The target was a tetratricopeptide repeat protein from Thermomonosporaceae: MTEDDLDDLEFDTLRTGDHVAAALRLSELAETVSGGVSRAKVLLRAGEQWQHAGRHDKAAELYRKAIEDGGEAYGDPRAYLADALFELGRADEARTLVEEIRADEPRDPEVYRAVAEVLYAHGDAAGAHEWATAGADVVLALRDSAVGTGMGAGSEAATAGKAVGAGDAPDRPAASDEPGPEDVALAEDSLEALLRLRYRARVDLGRAEDDYDALLDDLLKNGT

The starting design was a 64-residue minibinder: SEEEIKELFKEYRKEYGGAKERLRIDALAIMKEEGIEYDLDDAEEYYKIVVLVLLKFGERKKKR

Structure prediction before any mutation:
Amino acid sequence: MTEDDLDDLEFDTLRTGDHVAAALRLSELAETVSGGVSRAKVLLRAGEQWQHAGRHDKAAELYRKAIEDGGEAYGDPRAYLADALFELGRADEARTLVEEIRADEPRDPEVYRAVAEVLYAHGDAAGAHEWATAGADVVLALRDSAVGTGMGAGSEAATAGKAVGAGDAPDRPAASDEPGPEDVALAEDSLEALLRLRYRARVDLGRAEDDYDALLDDLLKNGT
Amino acid sequence: SEEEIKELFKEYRKEYGGAKERLRIDALAIMKEEGIEYDLDDAEEYYKIVVLVLLKFGERKKKR
């Protein structure tokens, strides 16, 4: 069972609209998954189908199981649970989860993008803007590390004057410290997505353009 | 064609892991731009707007 198999199921379900059947089938697959896709990923996809069916309560149950599973997930499964809680009108609980994610100071830019998207979807443009900005800063820091190793081409945008300091996160996992060429390419894709979302949020807030918007313009024109 | 839309969905999913909220955001943006009112909780209307999202995604990828 592969990501592609799950994508096929999801797309076919978009056409039929039978999201309950898809959720039930994905839940059964999560009980028997072996190799390929992790149990947590299958649980997250099942929860998404419950949300499409309007059953955010059932989605929340599966998202909690994905969190408890602890296996490889799509970003941070707490972002999925926060989304379901917002849909259930339990915004304070959702925001507590968001604060817990922030306290971990994630190093994966996709976590920031997922949280920013959840906040934006639920009417919190200011929160989305903050999270997308933080995610962009993570990507820019990764690019600066690659430039220091001679990998990335001369980047100037990293000095967009935001790394004011403070972020001395003590609990870093013992992950690889040095980005490779593929990590730099993934970082560039994430940067564009974060800046586009940040731009949308900024427009909604009525704020003026800034250096991040200029960076987005450069990325869209130069493809770098 | 349906096969082309399915391939666009797979590419969209790869590029935006956890894409549920991204699809809704992009759908809302198109609805605002076009002045369209689709019920995103209705499965048939949701599929229609998702197709438009995917087609726009595909147009952007081709222009690169």

The site was largely helical and acidic. Binder helices 1 and 3 covered the target's hydrophobic Phe11 and Leu14, while helix 2 met mixed charges around target Arg113, Glu117 and Arg200. All structures and binding changes were computed, not measured in the lab. Each step mutated the best design so far, called the reference.

## Step 1: K6R

Binder Lys6, in helix 1, touched target Phe11 and formed salt bridges with Asp8 and Asp12. Introducing K6R was predicted to raise binding, and the variant became the reference. Arg6 kept those partners despite lying near target Arg15. Its broad guanidinium group may have spanned the two carboxylates better.

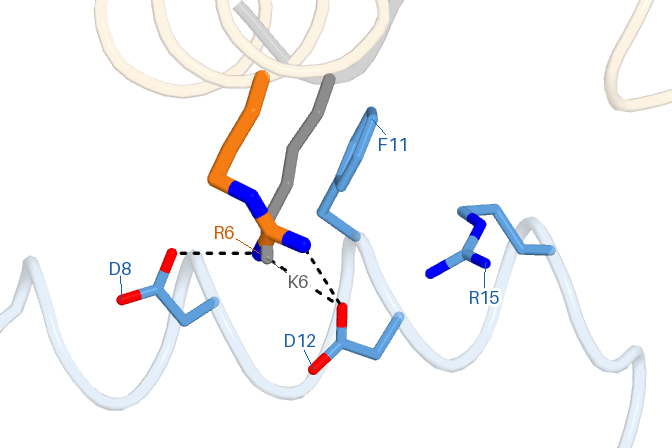
K6R with target Asp8, Phe11, Asp12 and Arg15 (old side chain gray, new orange, target blue). These views use one predicted model apiece and draw its polar contacts as dashes; a bond that most other predictions lack is treated as absent in the text.

## Step 2: E2W+R13Q

In binder helix 1, Glu2 touched target Phe11 and paired with Arg15, while Arg13 bridged target Glu10 and Glu48. The modelled variant associated less readily than the reference. Trp2 and Gln13 stayed in contact but lost the salt bridges, and the binder shifted. Either mutation could have been responsible.

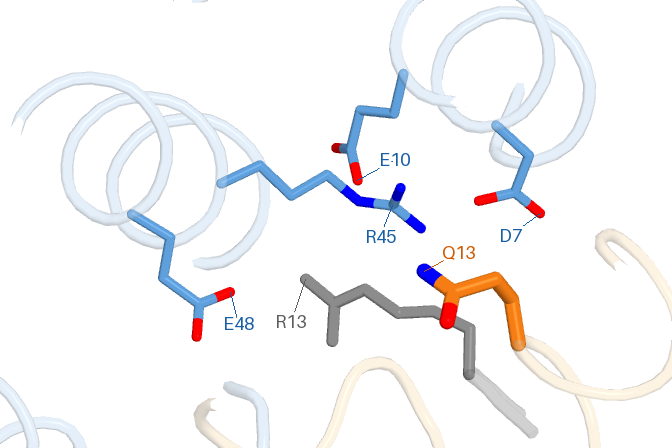
R13Q with target Asp7, Glu10, Arg45 and Glu48.

## Step 3: Y47E

Binder Tyr47, in helix 3, lay against target Phe11, Leu14 and Arg15. The Y47E variant was expected to bind less avidly than the reference. Glu47 no longer reached Phe11, and a carboxylate probably suited this hydrophobic patch less than an aromatic ring did.

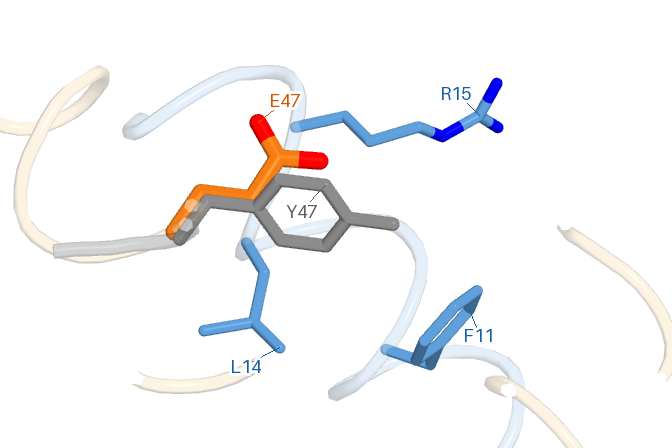
Y47E with target Phe11, Leu14 and Arg15.

## Step 4: K20Y

Binder Lys20, opening helix 2, contacted target Glu48 and Gln51 and paired with Asp83. Introducing K20Y left predicted binding intact, so the reference stood. Tyr20 gave up the salt bridge and rested against target Leu14, Glu48 and His52, while helix 2 lost contacts farther along. Gains and losses may have cancelled.

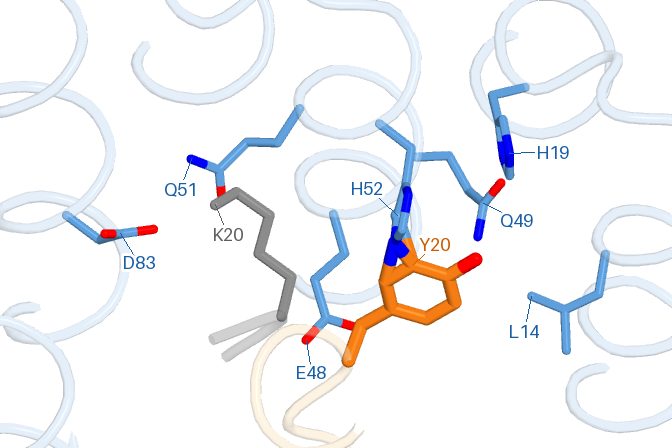
K20Y with target Leu14, Glu48, Gln51, His52 and Asp83.

## Step 5: K63R

Binder Lys63, ending helix 3, only grazed target Gly223. In the prediction, the variant associated as readily as the reference. Arg63 sat near the target's similarly charged Arg196 and apparently found no useful partner.

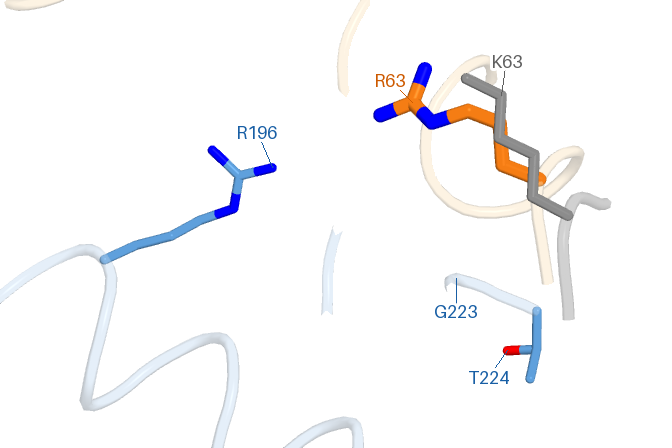
K63R with target Arg196, Gly223 and Thr224.

## Step 6: R6P+K10T

Binder Arg6 and Lys10 tied helix 1 to target Asp4, Asp8 and Asp12. The R6P+K10T variant was expected to bind far less avidly than the reference. Pro6 retained only target Phe11, and Thr10 scarcely reached the surface. Lost salt bridges and proline's tendency to disrupt helices were both plausible causes, but were not separated.

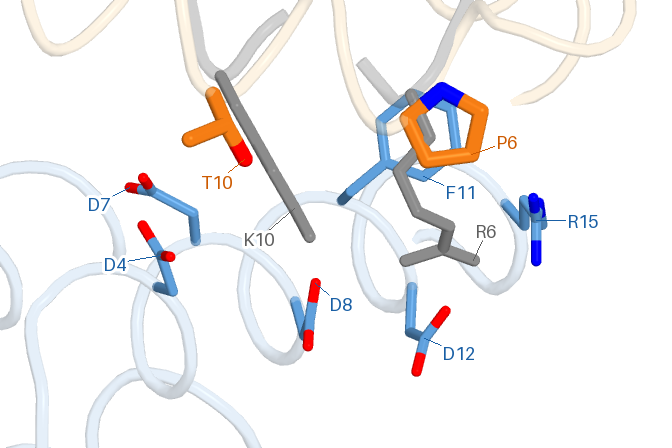
R6P+K10T with target Asp4, Asp7, Asp8, Phe11 and Asp12.

## Step 7: G17Q

Binder Gly17, in the loop after helix 1, brushed target Arg113. Introducing G17Q left computed binding about the same. Gln17 touched target Tyr74 and its backbone hydrogen-bonded to Arg113, without evident benefit.

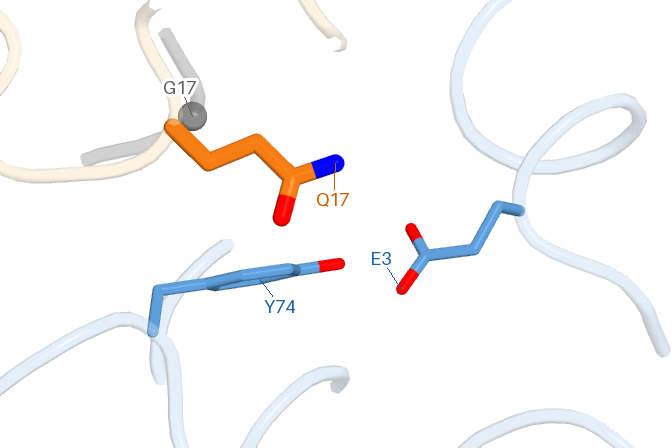
G17Q with target Glu3 and Tyr74.

## Step 8: R13E

Binder Arg13 paired with target Glu10 and Glu48 but lay near Arg45. The modelled R13E variant associated as readily as the reference. Glu13 lost both bridges and faced the target's acidic Asp7 and Glu10, so its own contacts did not explain the result. New contacts from binder Lys20 to target Tyr80 and Arg113 may have compensated.

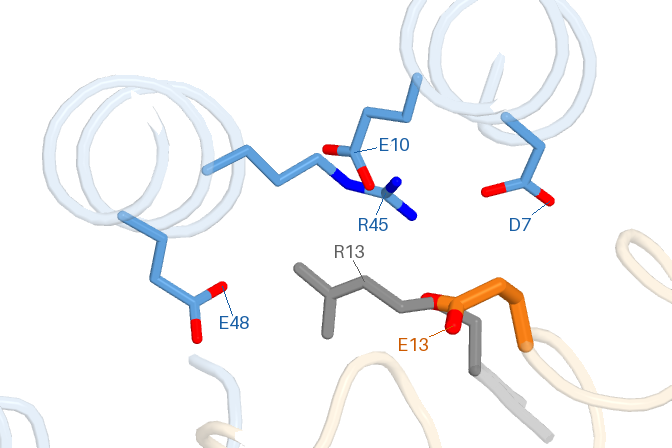
R13E with target Asp7, Glu10, Arg45 and Glu48.

## Step 9: R22H+D26G

In binder helix 2, Arg22 bridged target Glu110 and Glu117 beside Arg113, and Asp26 paired with target Arg200. The variant was predicted to bind about as well as the reference. His22 hydrogen-bonded to Glu117, while Gly26 made no lasting contact. Reduced repulsion from Arg113 perhaps offset the lost bridges.

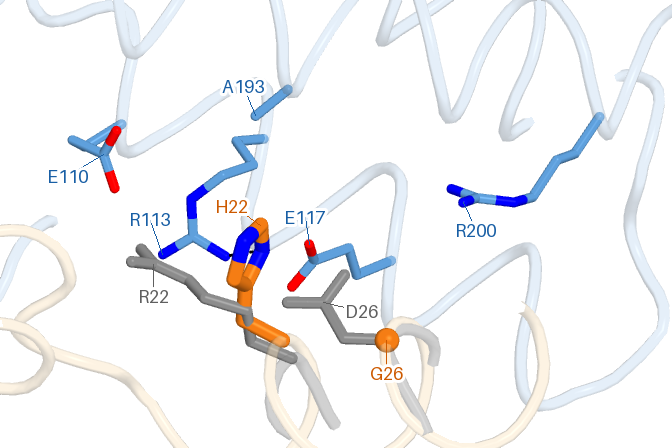
R22H+D26G with target Glu110, Arg113, Glu117 and Arg200.

## Step 10: K32I

Binder Lys32, in helix 2, made only glancing contact with target Asp204. Introducing K32I lowered predicted binding. Ile32 had no stable partner, the binder moved, and helix 2 lost contacts with target Glu117, Tyr120 and Arg200. The effect seemed indirect, and the local contacts did not explain the movement.

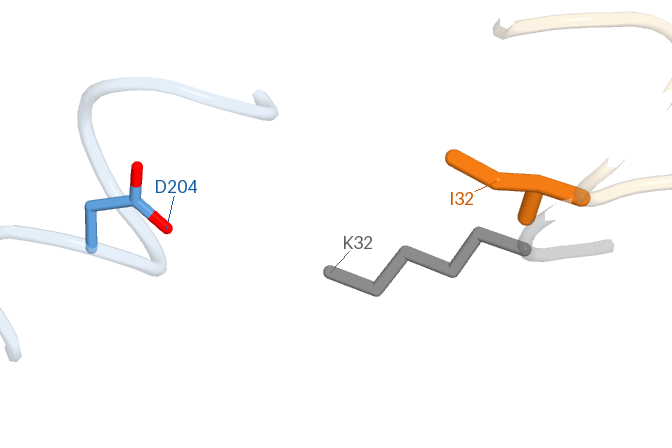
K32I with target Asp204.

## Step 11: R22S

Binder Arg22 still paired with target Glu110 and Glu117 while pressing against the positive Arg113. The modelled R22S variant associated more readily than the reference and replaced it. Ser22 hydrogen-bonded to both Arg113 and Glu117. Binder Ile25 gained target Leu197 and Arg200, and binder Asp26 gained a bridge to target Arg196. A small, neutral side chain probably eased repulsion and let helix 2 settle.

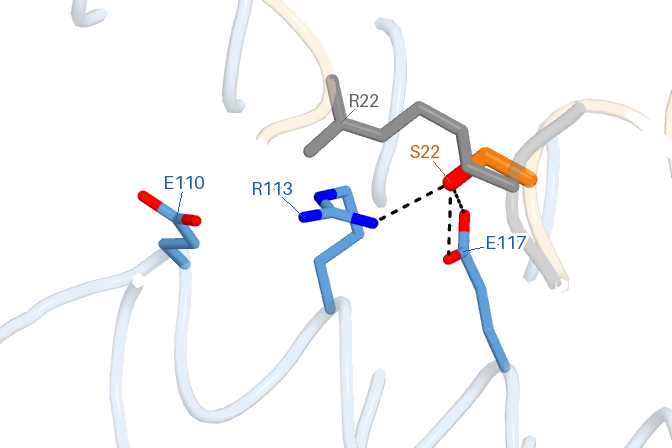
R22S with target Glu110, Arg113 and Glu117.

## Step 12: Y16Q+K20R

Binder Tyr16, in the loop, contacted target Arg113, Ala193 and Arg196, while binder Lys20 met target Glu48, Gln51 and Asp83. The variant was expected to bind about as well as the reference. Gln16 nearly left the interface, whereas Arg20 kept the Asp83 bridge, hydrogen-bonded to Gln51 and reached target Tyr80. These changes may have balanced.

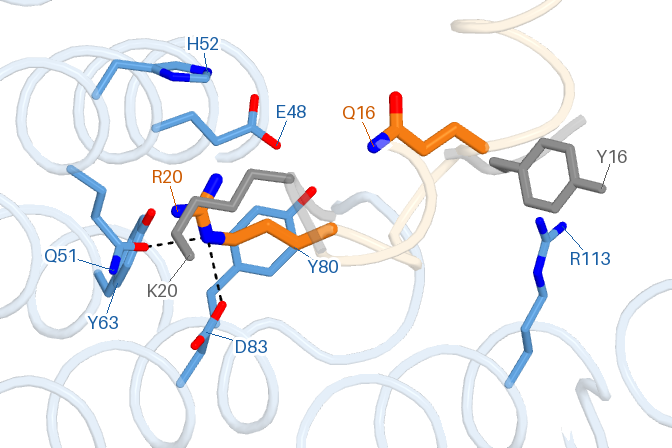
Y16Q+K20R with target Glu48, Gln51, Tyr80, Asp83 and Arg113.

## Step 13: K10R

Binder Lys10 touched target Asp7 and bridged Asp4 and Asp8. Introducing K10R left predicted binding intact. Arg10 contacted all three but bridged only Asp8, suggesting that either positive side chain could serve here.

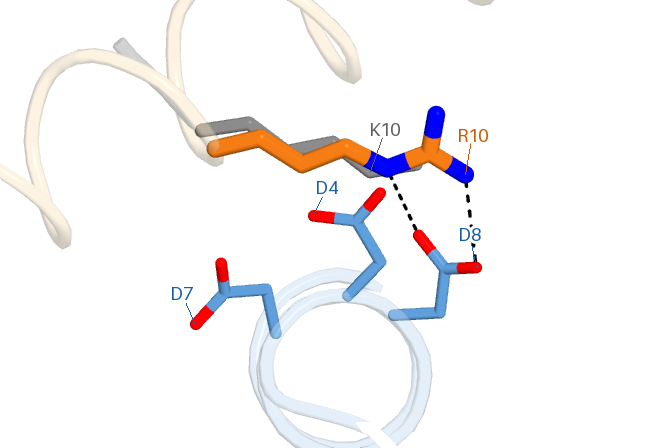
K10R with target Asp4, Asp7 and Asp8.

## Step 14: Y16K+K20Y

Binder Tyr16 hydrogen-bonded to target Arg113 and Arg196, and binder Lys20 paired with target Asp83. The variant was computed to associate more readily and became the reference. Lys16 bridged target Glu117, and Tyr20 lay against target Glu48, Gln51 and His52. Binder Gly17 and Gly18 gained backbone hydrogen bonds to target Glu110, and Gly18 also to Arg113. K20Y alone had been neutral in an earlier reference, so the gain could have reflected Lys16 or the combination.

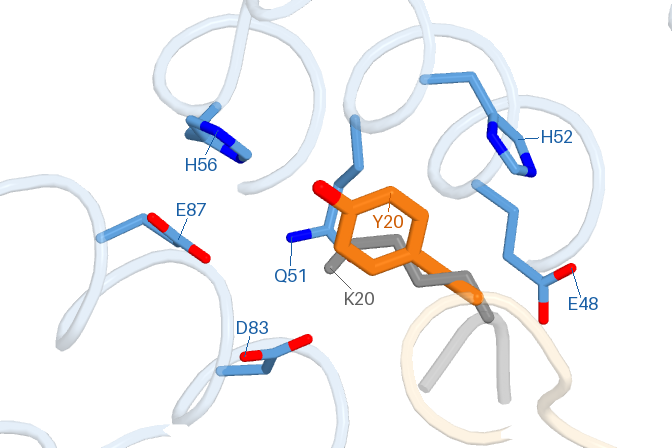
K20Y with target Glu48, Gln51, His52 and Asp83.

## Step 15: G17P

The backbone of binder Gly17 now hydrogen-bonded to target Glu110. The G17P variant was predicted to bind far less avidly than the reference. It could not be placed reliably, leaving its contacts unknown. Glutamine had been tolerated earlier, so proline's rigid ring and missing amide hydrogen were plausible causes.

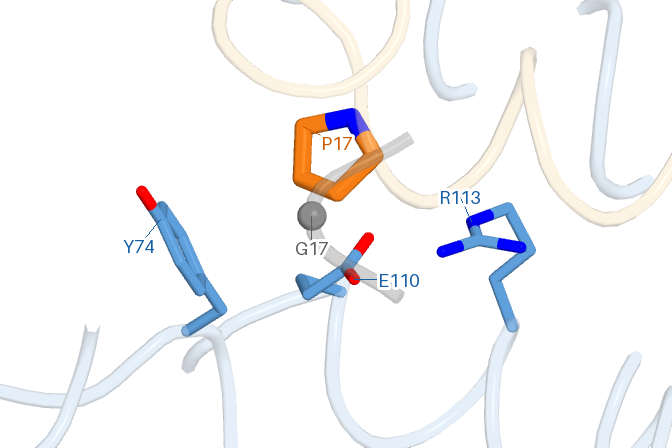
G17P, overlaid on the reference pose, with target Tyr74, Glu110 and Arg113.

## Step 16: G18A

Binder Gly18 made backbone hydrogen bonds to target Glu110 and Arg113. Introducing G18A lowered predicted binding. Ala18 touched target Tyr80, but both bonds disappeared, as did the one from binder Gly17. Even a methyl group apparently disturbed the loop's fit.

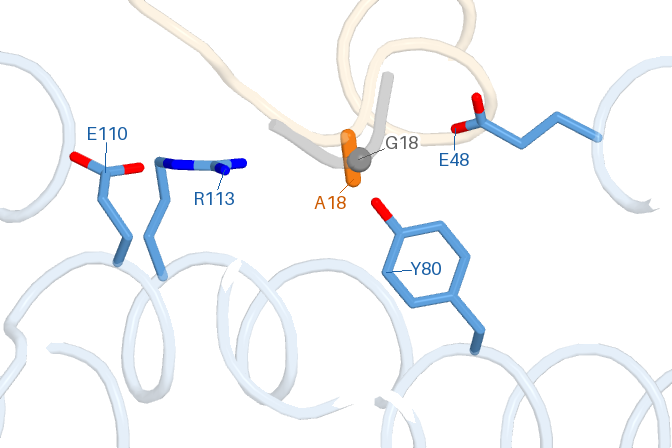
G18A with target Glu48, Tyr80, Glu110 and Arg113.

## The final design and its lessons

The best design carried K6R+Y16K+K20Y+R22S and was predicted to bind far better than the start, with a confidently modelled interface: SEEEIRELFKEYRKEKGGAYESLRIDALAIMKEEGIEYDLDDAEEYYKIVVLVLLKFGERKKKR

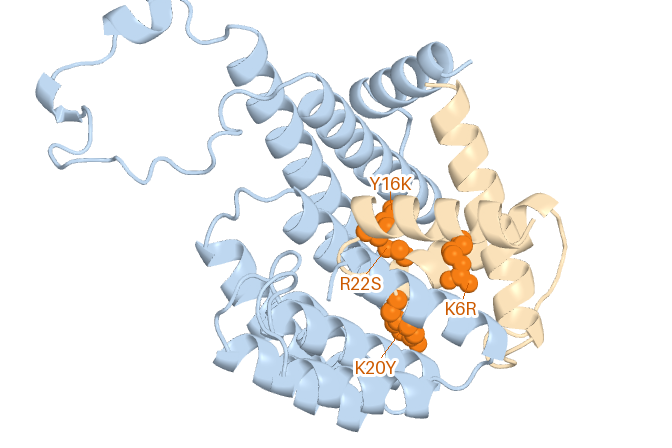
The final complex, with the target pale blue, the binder pale orange and the mutated side chains as orange spheres.

The predictions favored positive side chains at binder positions 6 and 10, facing the target's aspartates: arginine at 6, and lysine or arginine at 10. Binder Ile5, Phe9, Tyr46 and Tyr47 covered target Phe11 and Leu14, although only position 47 was tested, where tyrosine outperformed glutamate.

Around target Glu110, Arg113 and Glu117, the predictions favored glycines at binder positions 17 and 18 and a small hydrogen-bonding serine at 22. Binder Lys16 and Tyr20 were favored as a pair, while positions 13 and 63 tolerated the single mutations tried. The predictions argued against proline at 17, alanine at 18, isoleucine at 32, an acid on the hydrophobic patch, and the double mutations that stripped salt bridges from helix 1.